Student: The target is a ribonuclease H family protein from Bdellovibrio: MISFLRSLFKKKNNYQIYTDGSLKKNKGAWAFLILQNGRIICEKSGKEAGTTSLRMELKAAIEALKQVPMDSCITLHSDSRILIDTASKDMFQWQKNNWLKTKHRKIPDIDLVKELYYLTLNHKTEWKWVKAHSGNPNNERCDELCRLAH

The starting design is a 91-residue minibinder: DEEELEEAAEAFARLAARADDADLPSSPALEAELEIARRFLSRRPGPIREDAIAFYEGYKEGRYTPRQAIWFLVGIFKQYLREELGITEDQ

The two are predicted to dock like this:
Amino acid sequence: MISFLRSLFKKKNNYQIYTDGSLKKNKGAWAFLILQNGRIICEKSGKEAGTTSLRMELKAAIEALKQVPMDSCITLHSDSRILIDTASKDMFQWQKNNWLKTKHRKIPDIDLVKELYYLTLNHKTEWKWVKAHSGNPNNERCDELCRLAH
Amino acid sequence: DEEELEEAAEAFARLAARADDADLPSSPALEAELEIARRFLSRRPGPIREDAIAFYEGYKEGRYTPRQAIWFLVGIFKQYLREELGITEDQ
């Protein structure tokens, strides 16, 4: 039983992911790149009306995580400090606190935060912040994909 | 209850084995496994129960594909294993 249950946590493959989300007036865009062994193996973007910048950042990460096999080892890069803080720290504290920031305050976009949380549990994800517009070609490609999706 | 956990673990194992099938269709066998998973998790306290019910209801309402439902419910089960049983990946 215990050995079998531990097999549910076995990690398999390594991926690098870059994500970006943007909002232009009331039109949102999200994008991601997935690399394996230094090669781009997937890039996608999408758009959404009536949304927020935070939802687009969350959506980009969620959509990227759904594209890699379960139990992958992932380094996910984003230029959103809010996404990085949410994914690497805050959502774990919120889940322990019955999905509340405080006893009386709700978490914005909790529907997407919960999706991200349980997807992250099926991977070993390291979250890395990257400075926007700093010459990283993969981050710049995500930014371009967002502009084209608008 | 050890028998309840064993039934659930077998269902989660069969679900996890299908998790990487991008075109996984709904089927009576898959629905039965998802129901076992939902039932087990819905008997747990707190966020485990609430989150499992919400994701399963989202699946039944058509908001998630079968593959996504597998991902969410397996993730919730891993949270249960970590928190309640102290079971994690080997070092």

Where do they meet?

Tutor: The binder's first helix lies against the target's Phe4 and Met70, and its third faces the target's Trp99, Lys114 and Tyr118. Its fourth runs across the middle, touching the target's Leu5, Leu8, Phe9, Leu119 and Asn122, among others. All structures and binding effects here are computed, not measured, and may be mistaken.

Student: Take the binder mutations Arg44Gln/Lys78Arg. Arg44, in a loop, has no lasting contact. Lys78, in the fourth helix, rests on the target's Leu8 and Phe9, pairs with Asp71, and hydrogen-bonds to Asn122 and the Leu8 backbone. Is predicted binding lower or higher afterward?

Tutor: Higher, so this variant becomes the running best. Arg78 keeps those polar bonds and also lies against the target's Met70 and Leu121, despite nearing the positive Lys11. Its broad guanidinium group may bridge the site better. Gln44 remains off the interface, but the mutations' effects are not separated.

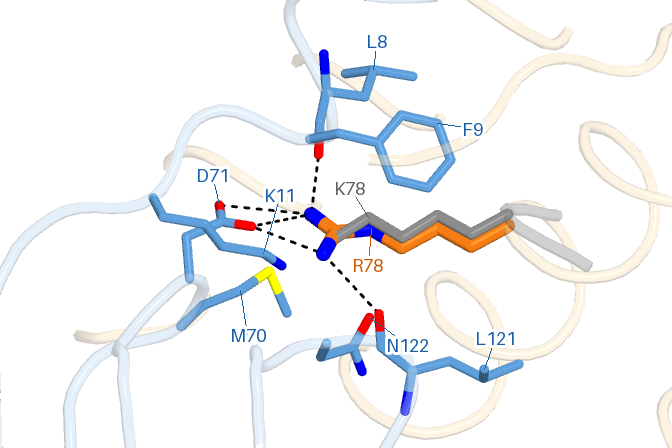
Lys78Arg near the target's Leu8, Phe9, Asp71 and Asn122, with the old side chain gray, the new one orange and target residues blue. In every panel, a dashed line is a polar contact in that particular model; the text counts only contacts that most of the models share.

Student: In Glu10Lys/Arg82Gln, the original residues only graze the target, Glu10 at Phe4 and Arg82 at Leu121. Gain, loss or no change?

Tutor: A predicted loss. Lys10 settles against the target's Phe4, while Gln82 brushes Phe9 and Leu121. These contacts do not explain the decline.

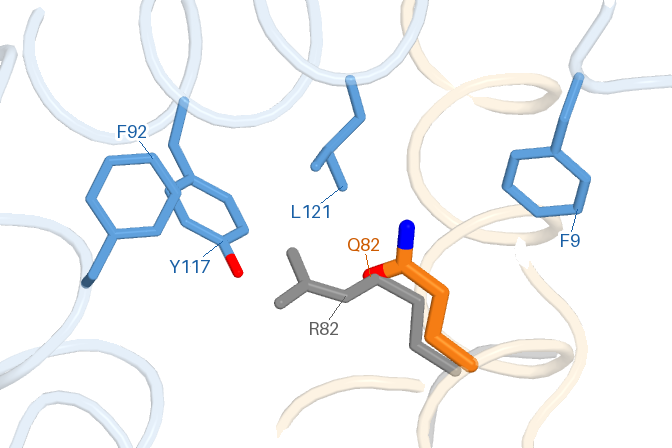
Arg82Gln with the target's Phe9, Phe92, Tyr117 and Leu121.

Student: Asp20, in the first helix, rests on the target's Pro69 and hydrogen-bonds to the Met70 backbone. Leu85 just reaches the target's Leu5. Is Asp20Gln/Leu85Lys deleterious?

Tutor: Yes, strongly so in the prediction. Gln20 loses the hydrogen bond, the binder's Ala19 leaves the target's Met70, and Lys85 finds no stable partner. A short carboxylate may suit that backbone better, though putting charge near a hydrophobic patch could also be costly.

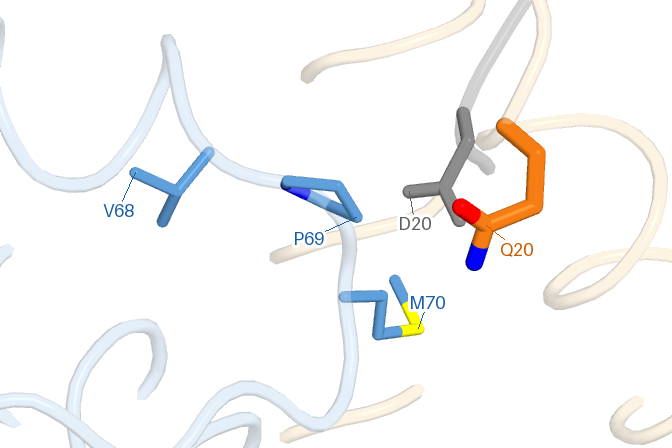
Asp20Gln beside the target's Val68, Pro69 and Met70.

Student: Phe55Ser/Leu85Ile changes that leucine too, along with a third-helix ring lying on the target's Lys114, Glu115 and Tyr118. Is binding expected to be lower or higher?

Tutor: Lower. Ser55 hardly reaches the target's Tyr118, and Ile85 has no persistent contact. The binder's Asp51 also loses its salt bridge to the target's Lys114. The ring probably both covers this surface and supports neighboring polar bonds.

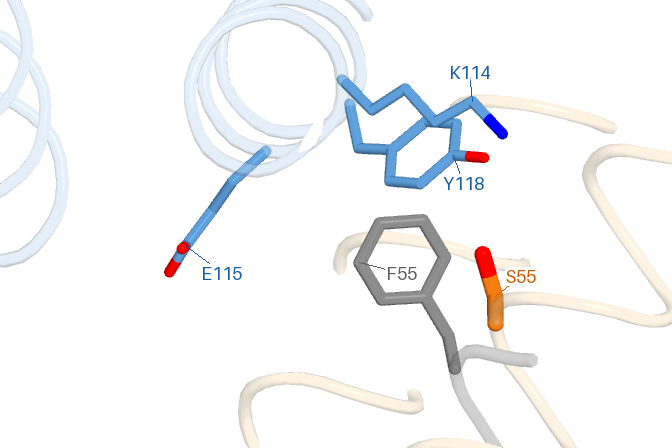
Phe55Ser facing the target's Lys114, Glu115 and Tyr118.

Student: Next is Ala16Glu/Asp51Asn. Ala16 skims the target's Met70. Asp51, in the third helix, has that salt bridge and hydrogen-bonds to the target's Trp99 and Tyr118. Gain, loss or no change?

Tutor: A large computed loss. Glu16 pairs with the target's Lys10, but the pose shifts, and Asn51 trades all its old partners for the target's Asn122. Removing the charge may release an anchor, although Glu16 could also drive the shift.

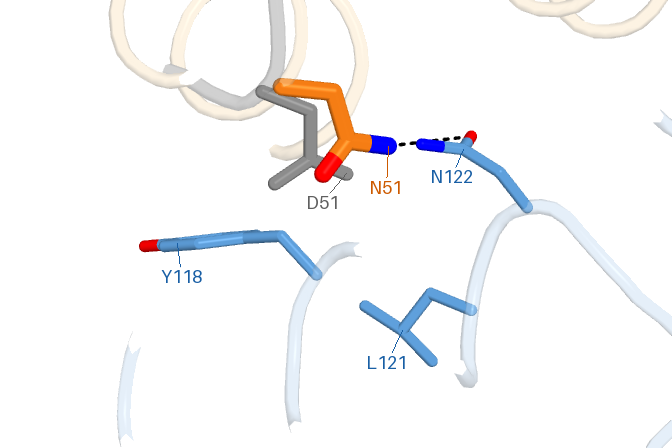
Asp51Asn near the target's Tyr118, Leu121 and Asn122, with the old binder overlaid on the new pose.

Student: Phe72, in the fourth helix, sits against the target's Glu115 and Leu119, and Leu85 lightly touches Leu5. Is Phe72Leu/Leu85Val deleterious?

Tutor: It is predicted to be. Leu72 keeps only the target's Glu115, and Val85 makes no lasting contact. Both side chains shrink, so either could leave the interface less well filled.

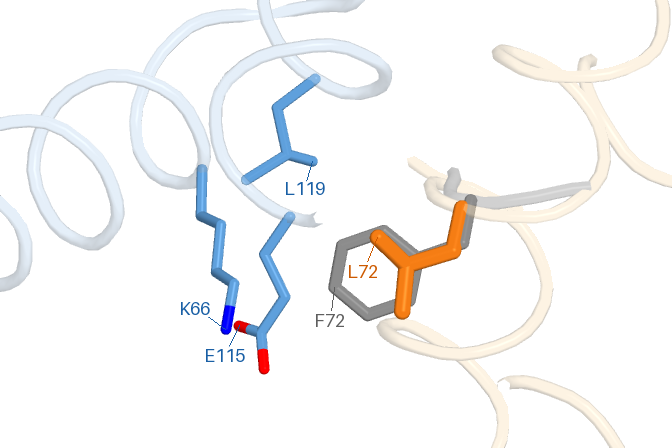
Phe72Leu with the target's Lys66, Glu115 and Leu119.

Student: Glu33, in the second helix, has no regular contact with the target. Is modelled binding lower or higher after Glu33Asp?

Tutor: Higher, and this is now the running best. Asp33 is also away from the target. Elsewhere, the binder's Ala9, Pro47 and Arg78 pick up contacts with the target's Met1, Gln95 and Leu8, respectively. Any effect is presumably indirect, and the contacts give no clear cause.

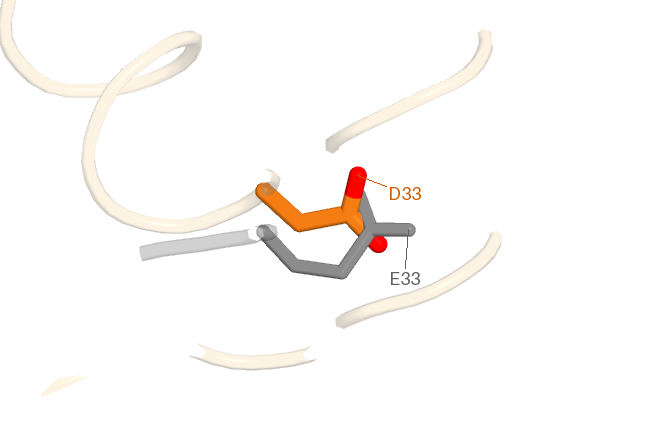
Glu33Asp, with no target residue close enough to show.

Student: For Ala16Ser/Asp20Arg, Ala16 brushes the target's Leu8 and Met70, while Asp20 holds Pro69 and the Met70 backbone. Gain, loss or no change?

Tutor: A loss, by the prediction. Ser16 only grazes the target's Leu8. Arg20 forms a salt bridge with the target's Asp71, but gives up the backbone bond and approaches the like-charged Lys12, which may outweigh the new pairing.

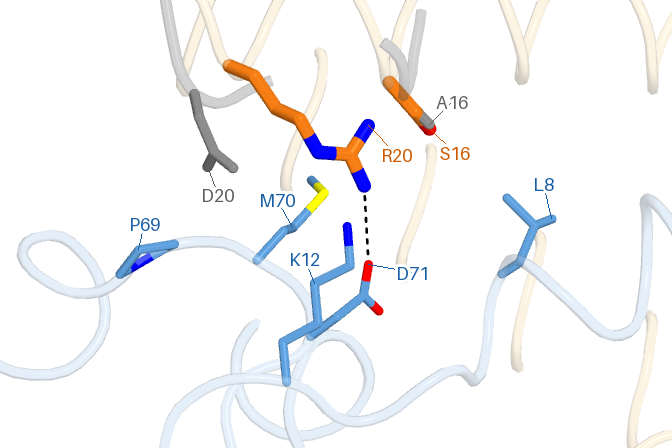
Asp20Arg and Ala16Ser near the target's Leu8, Lys12, Pro69, Met70 and Asp71.

Student: Asp51 binds the target's Trp99, Lys114 and Tyr118, and Arg78 links Leu8, Asp71 and Asn122. Is Asp51Glu/Arg78Ser deleterious?

Tutor: Yes, with a large predicted drop. Glu51 merely rests on the target's Tyr118, and Ser78 on Phe9. Both polar networks vanish, probably because serine is too short and glutamate places its charge differently. Their shares cannot be separated here.

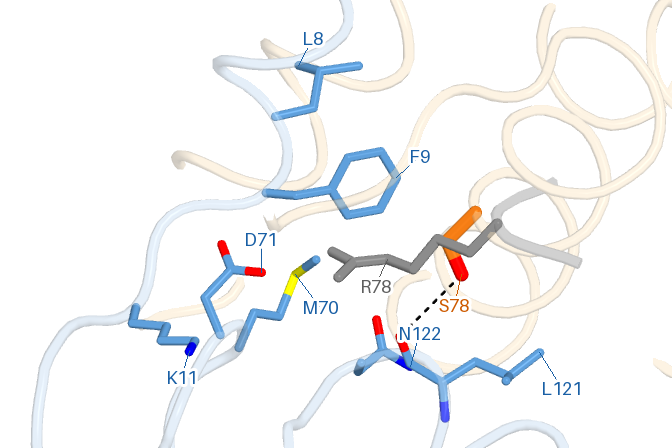
Arg78Ser with the target's Leu8, Phe9, Asp71 and Asn122.

Student: Asp20 still meets the target's Pro69 and Met70, and Arg82 now leans on Phe9. Is binding lower or higher after Asp20Ser/Arg82Lys?

Tutor: Lower in the model. Lys82 preserves its contact, but Ser20 detaches, and the binder's Ala19 again leaves the target's Met70. That has accompanied every replacement of Asp20, suggesting it steadies this end of the helix, though each came with another mutation.

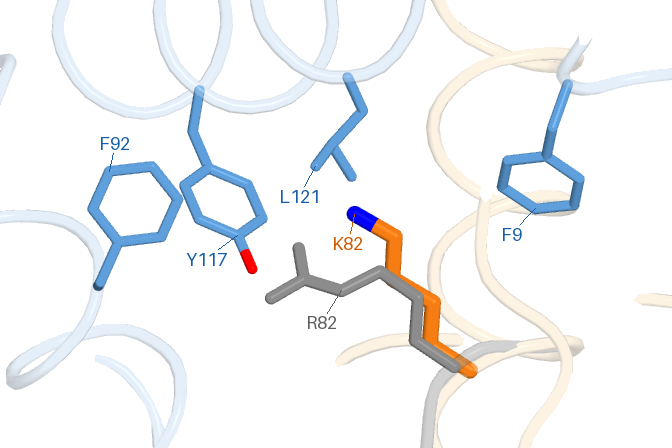
Arg82Lys beside the target's Phe9, Phe92, Tyr117 and Leu121.

Student: Consider Phe55Tyr/Glu89Thr. Phe55 covers the target's Lys114, Glu115 and Tyr118, and Glu89, in the binder's tail, lies on Phe9. Gain, loss or no change?

Tutor: A large loss is predicted. Thr89 adds a hydrogen bond to the target's Phe9 backbone, but Tyr55 retains only Tyr118. Its hydroxyl may fit poorly and displace the ring, though Thr89 could contribute.

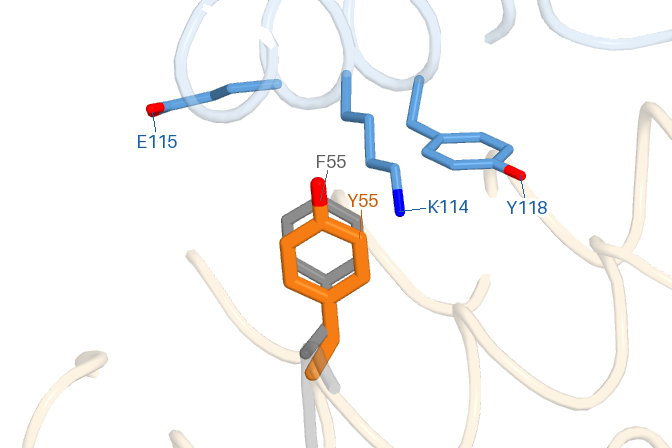
Phe55Tyr against the target's Lys114, Glu115 and Tyr118.

Student: Is Phe72Leu deleterious alone, with Phe72 starting against the target's Glu115 and Leu119?

Tutor: Yes, predicted binding weakens, even with Leu85 intact. This time Leu72 touches both partners, so a missing contact is not the explanation. The larger, flat ring probably fills the space better.

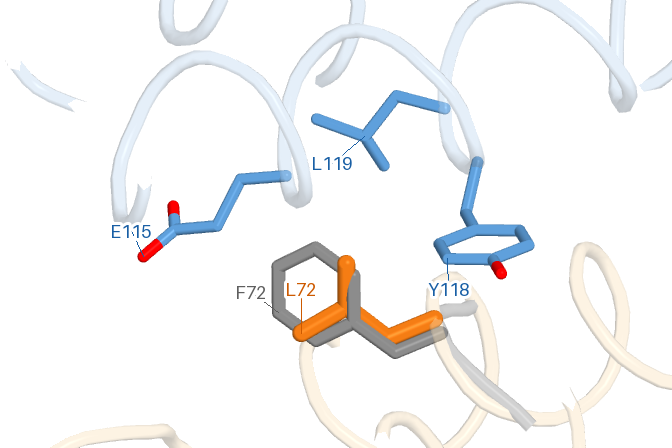
Phe72Leu with the target's Glu115, Tyr118 and Leu119.

Student: Asp51Ser changes only the residue bonded to the target's Trp99, Lys114 and Tyr118. Is computed binding lower or higher?

Tutor: Much lower. Ser51 still touches the target's Tyr118, but the hydrogen bonds and salt bridge are gone. This isolates the position's importance: a small neutral hydroxyl apparently cannot replace a carboxylate serving all these donors.

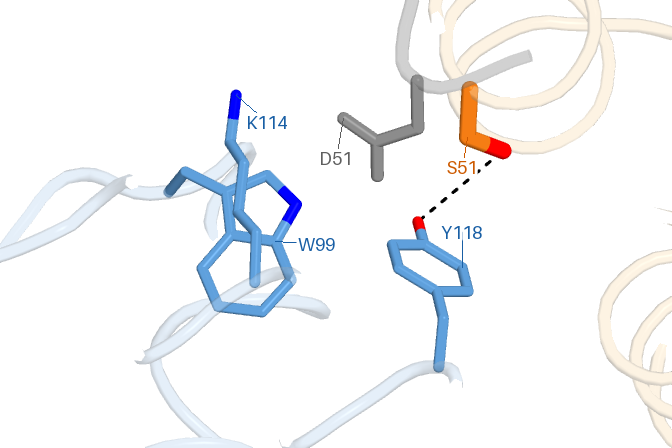
Asp51Ser facing the target's Trp99, Lys114 and Tyr118.

Student: In Ala22Leu/Trp71Met, Ala22 is a loop residue with no settled contact. Trp71, in the fourth helix, lies on the target's Lys66 and Leu119, and its backbone bonds to Asn122. Gain, loss or no change?

Tutor: A predicted gain, making this the running best. Met71 keeps those contacts and adds the target's Met70, while Leu22 brushes Gln67. The binder's Arg67 also bonds to the target's backbone at Lys66 and Val68. Flexible methionine may let this region settle closer, but neither mutation is tested alone.

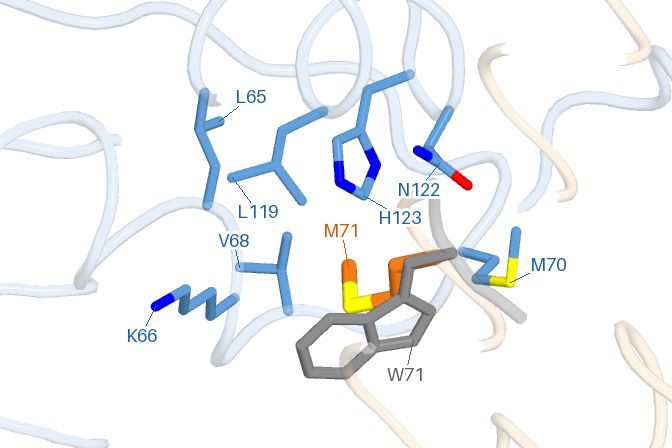
Trp71Met among the target's Lys66, Met70, Leu119 and Asn122.

Student: Asp51 still pairs with the target's Lys114 and hydrogen-bonds to Trp99 and Tyr118. Is Asp51Glu by itself deleterious?

Tutor: Yes, according to the prediction. Glu51 keeps the salt bridge this time but loses the hydrogen bonds. Charge alone seems insufficient, as the extra methylene probably carries the carboxylate out of position.

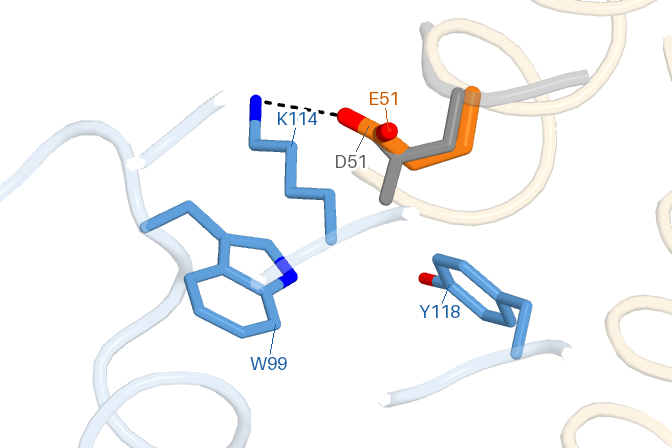
Asp51Glu beside the target's Trp99, Lys114 and Tyr118.

Student: Ala16 grazes the target's Met70, and Ile76, in the fourth helix, rests on Tyr118. Is binding lower or higher after Ala16Pro/Ile76Phe?

Tutor: Far lower, the model suggests. Pro16 presses on the target's Met70 and Phe76 stays on Tyr118, which the binder's Phe55 no longer covers. The new ring may crowd out Phe55, proline may distort the first helix, or both.

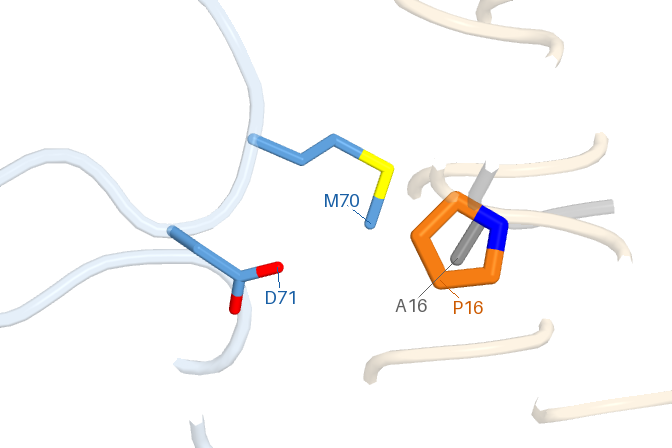
Ala16Pro near the target's Met70 and Asp71.

Student: Met71 touches the target's Lys66, Met70 and Leu119, while Glu89 lies on Phe9 and pairs with Lys11. Gain, loss or no change from Met71Asn/Glu89Tyr?

Tutor: Essentially no predicted change, so the running best stands. Asn71 loses the target's Lys66 but keeps the backbone bond to Asn122. Tyr89 gives up the salt bridge, spreads over the target's Asn122, His123 and Lys124, and hydrogen-bonds to Asp71. Gains and losses may cancel.

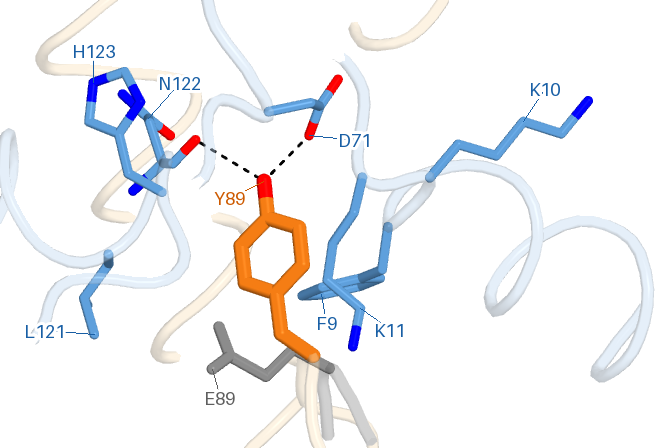
Glu89Tyr with the target's Phe9, Lys11, Asp71, Asn122 and His123.

Student: Asp51 bonds to the target's Trp99, Lys114 and Tyr118, and Phe55 lies across Lys114, Glu115 and Tyr118. Is Asp51Tyr/Phe55Tyr deleterious?

Tutor: Yes, the predicted penalty is large. Tyr51 touches the target's Tyr118 without any of the polar bonds, and Tyr55 only skims Lys114 and Glu115. The carboxylate is gone, and bulky rings a turn apart may also crowd each other.

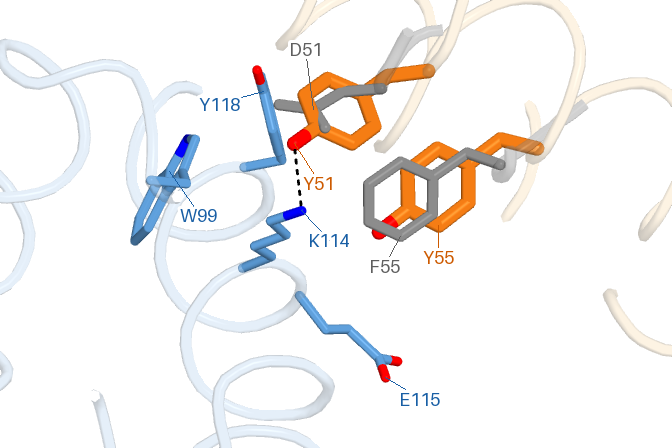
Asp51Tyr and Phe55Tyr facing the target's Trp99, Lys114, Glu115 and Tyr118.

Student: Which design comes out best overall?

Tutor: The one carrying Ala22Leu/Glu33Asp/Arg44Gln/Trp71Met/Lys78Arg. It is predicted to bind far better than the start, with a confidently modelled interface: DEEELEEAAEAFARLAARADDLDLPSSPALEADLEIARRFLSRQPGPIREDAIAFYEGYKEGRYTPRQAIMFLVGIFRQYLREELGITEDQ

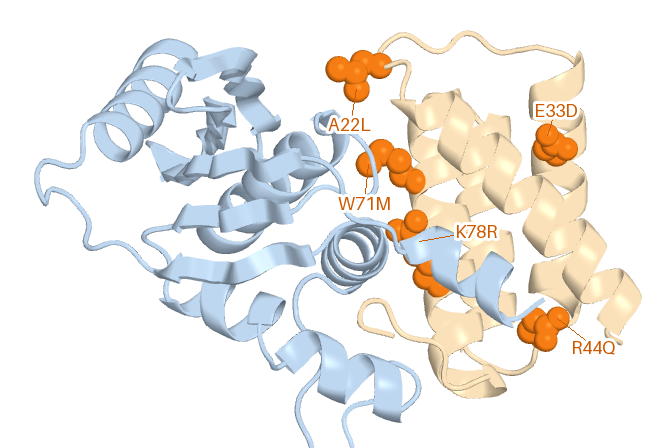
The final complex, with the target pale blue, the binder pale orange and the side chains that differ from the start as orange spheres.

Student: What does this target want from a binder?

Tutor: The predictions most clearly favor aspartate at binder position 51, placed to meet the target's Trp99, Lys114 and Tyr118 together, and phenylalanine at 72, against Glu115 and Leu119. On evidence from paired mutations, they also favor phenylalanine at 55, arginine at 78 to link the target's Leu8, Asp71 and Asn122, and aspartate at 20, which ends up paired with the target's Lys12. Methionine suits 71, though that position seems more tolerant. The binder's Phe77, Leu81 and Ile87 cover the target's hydrophobic Leu5, Leu8 and Phe9, but are never varied.

The predictions argue against lengthening or neutralizing Asp51 and against shrinking Phe72. Less directly, they discourage serine or tyrosine at 55, serine at 78, replacing Leu85, and combining proline at 16 with a ring at 76. They give little support to trading a well-placed hydrogen bond for a new salt bridge.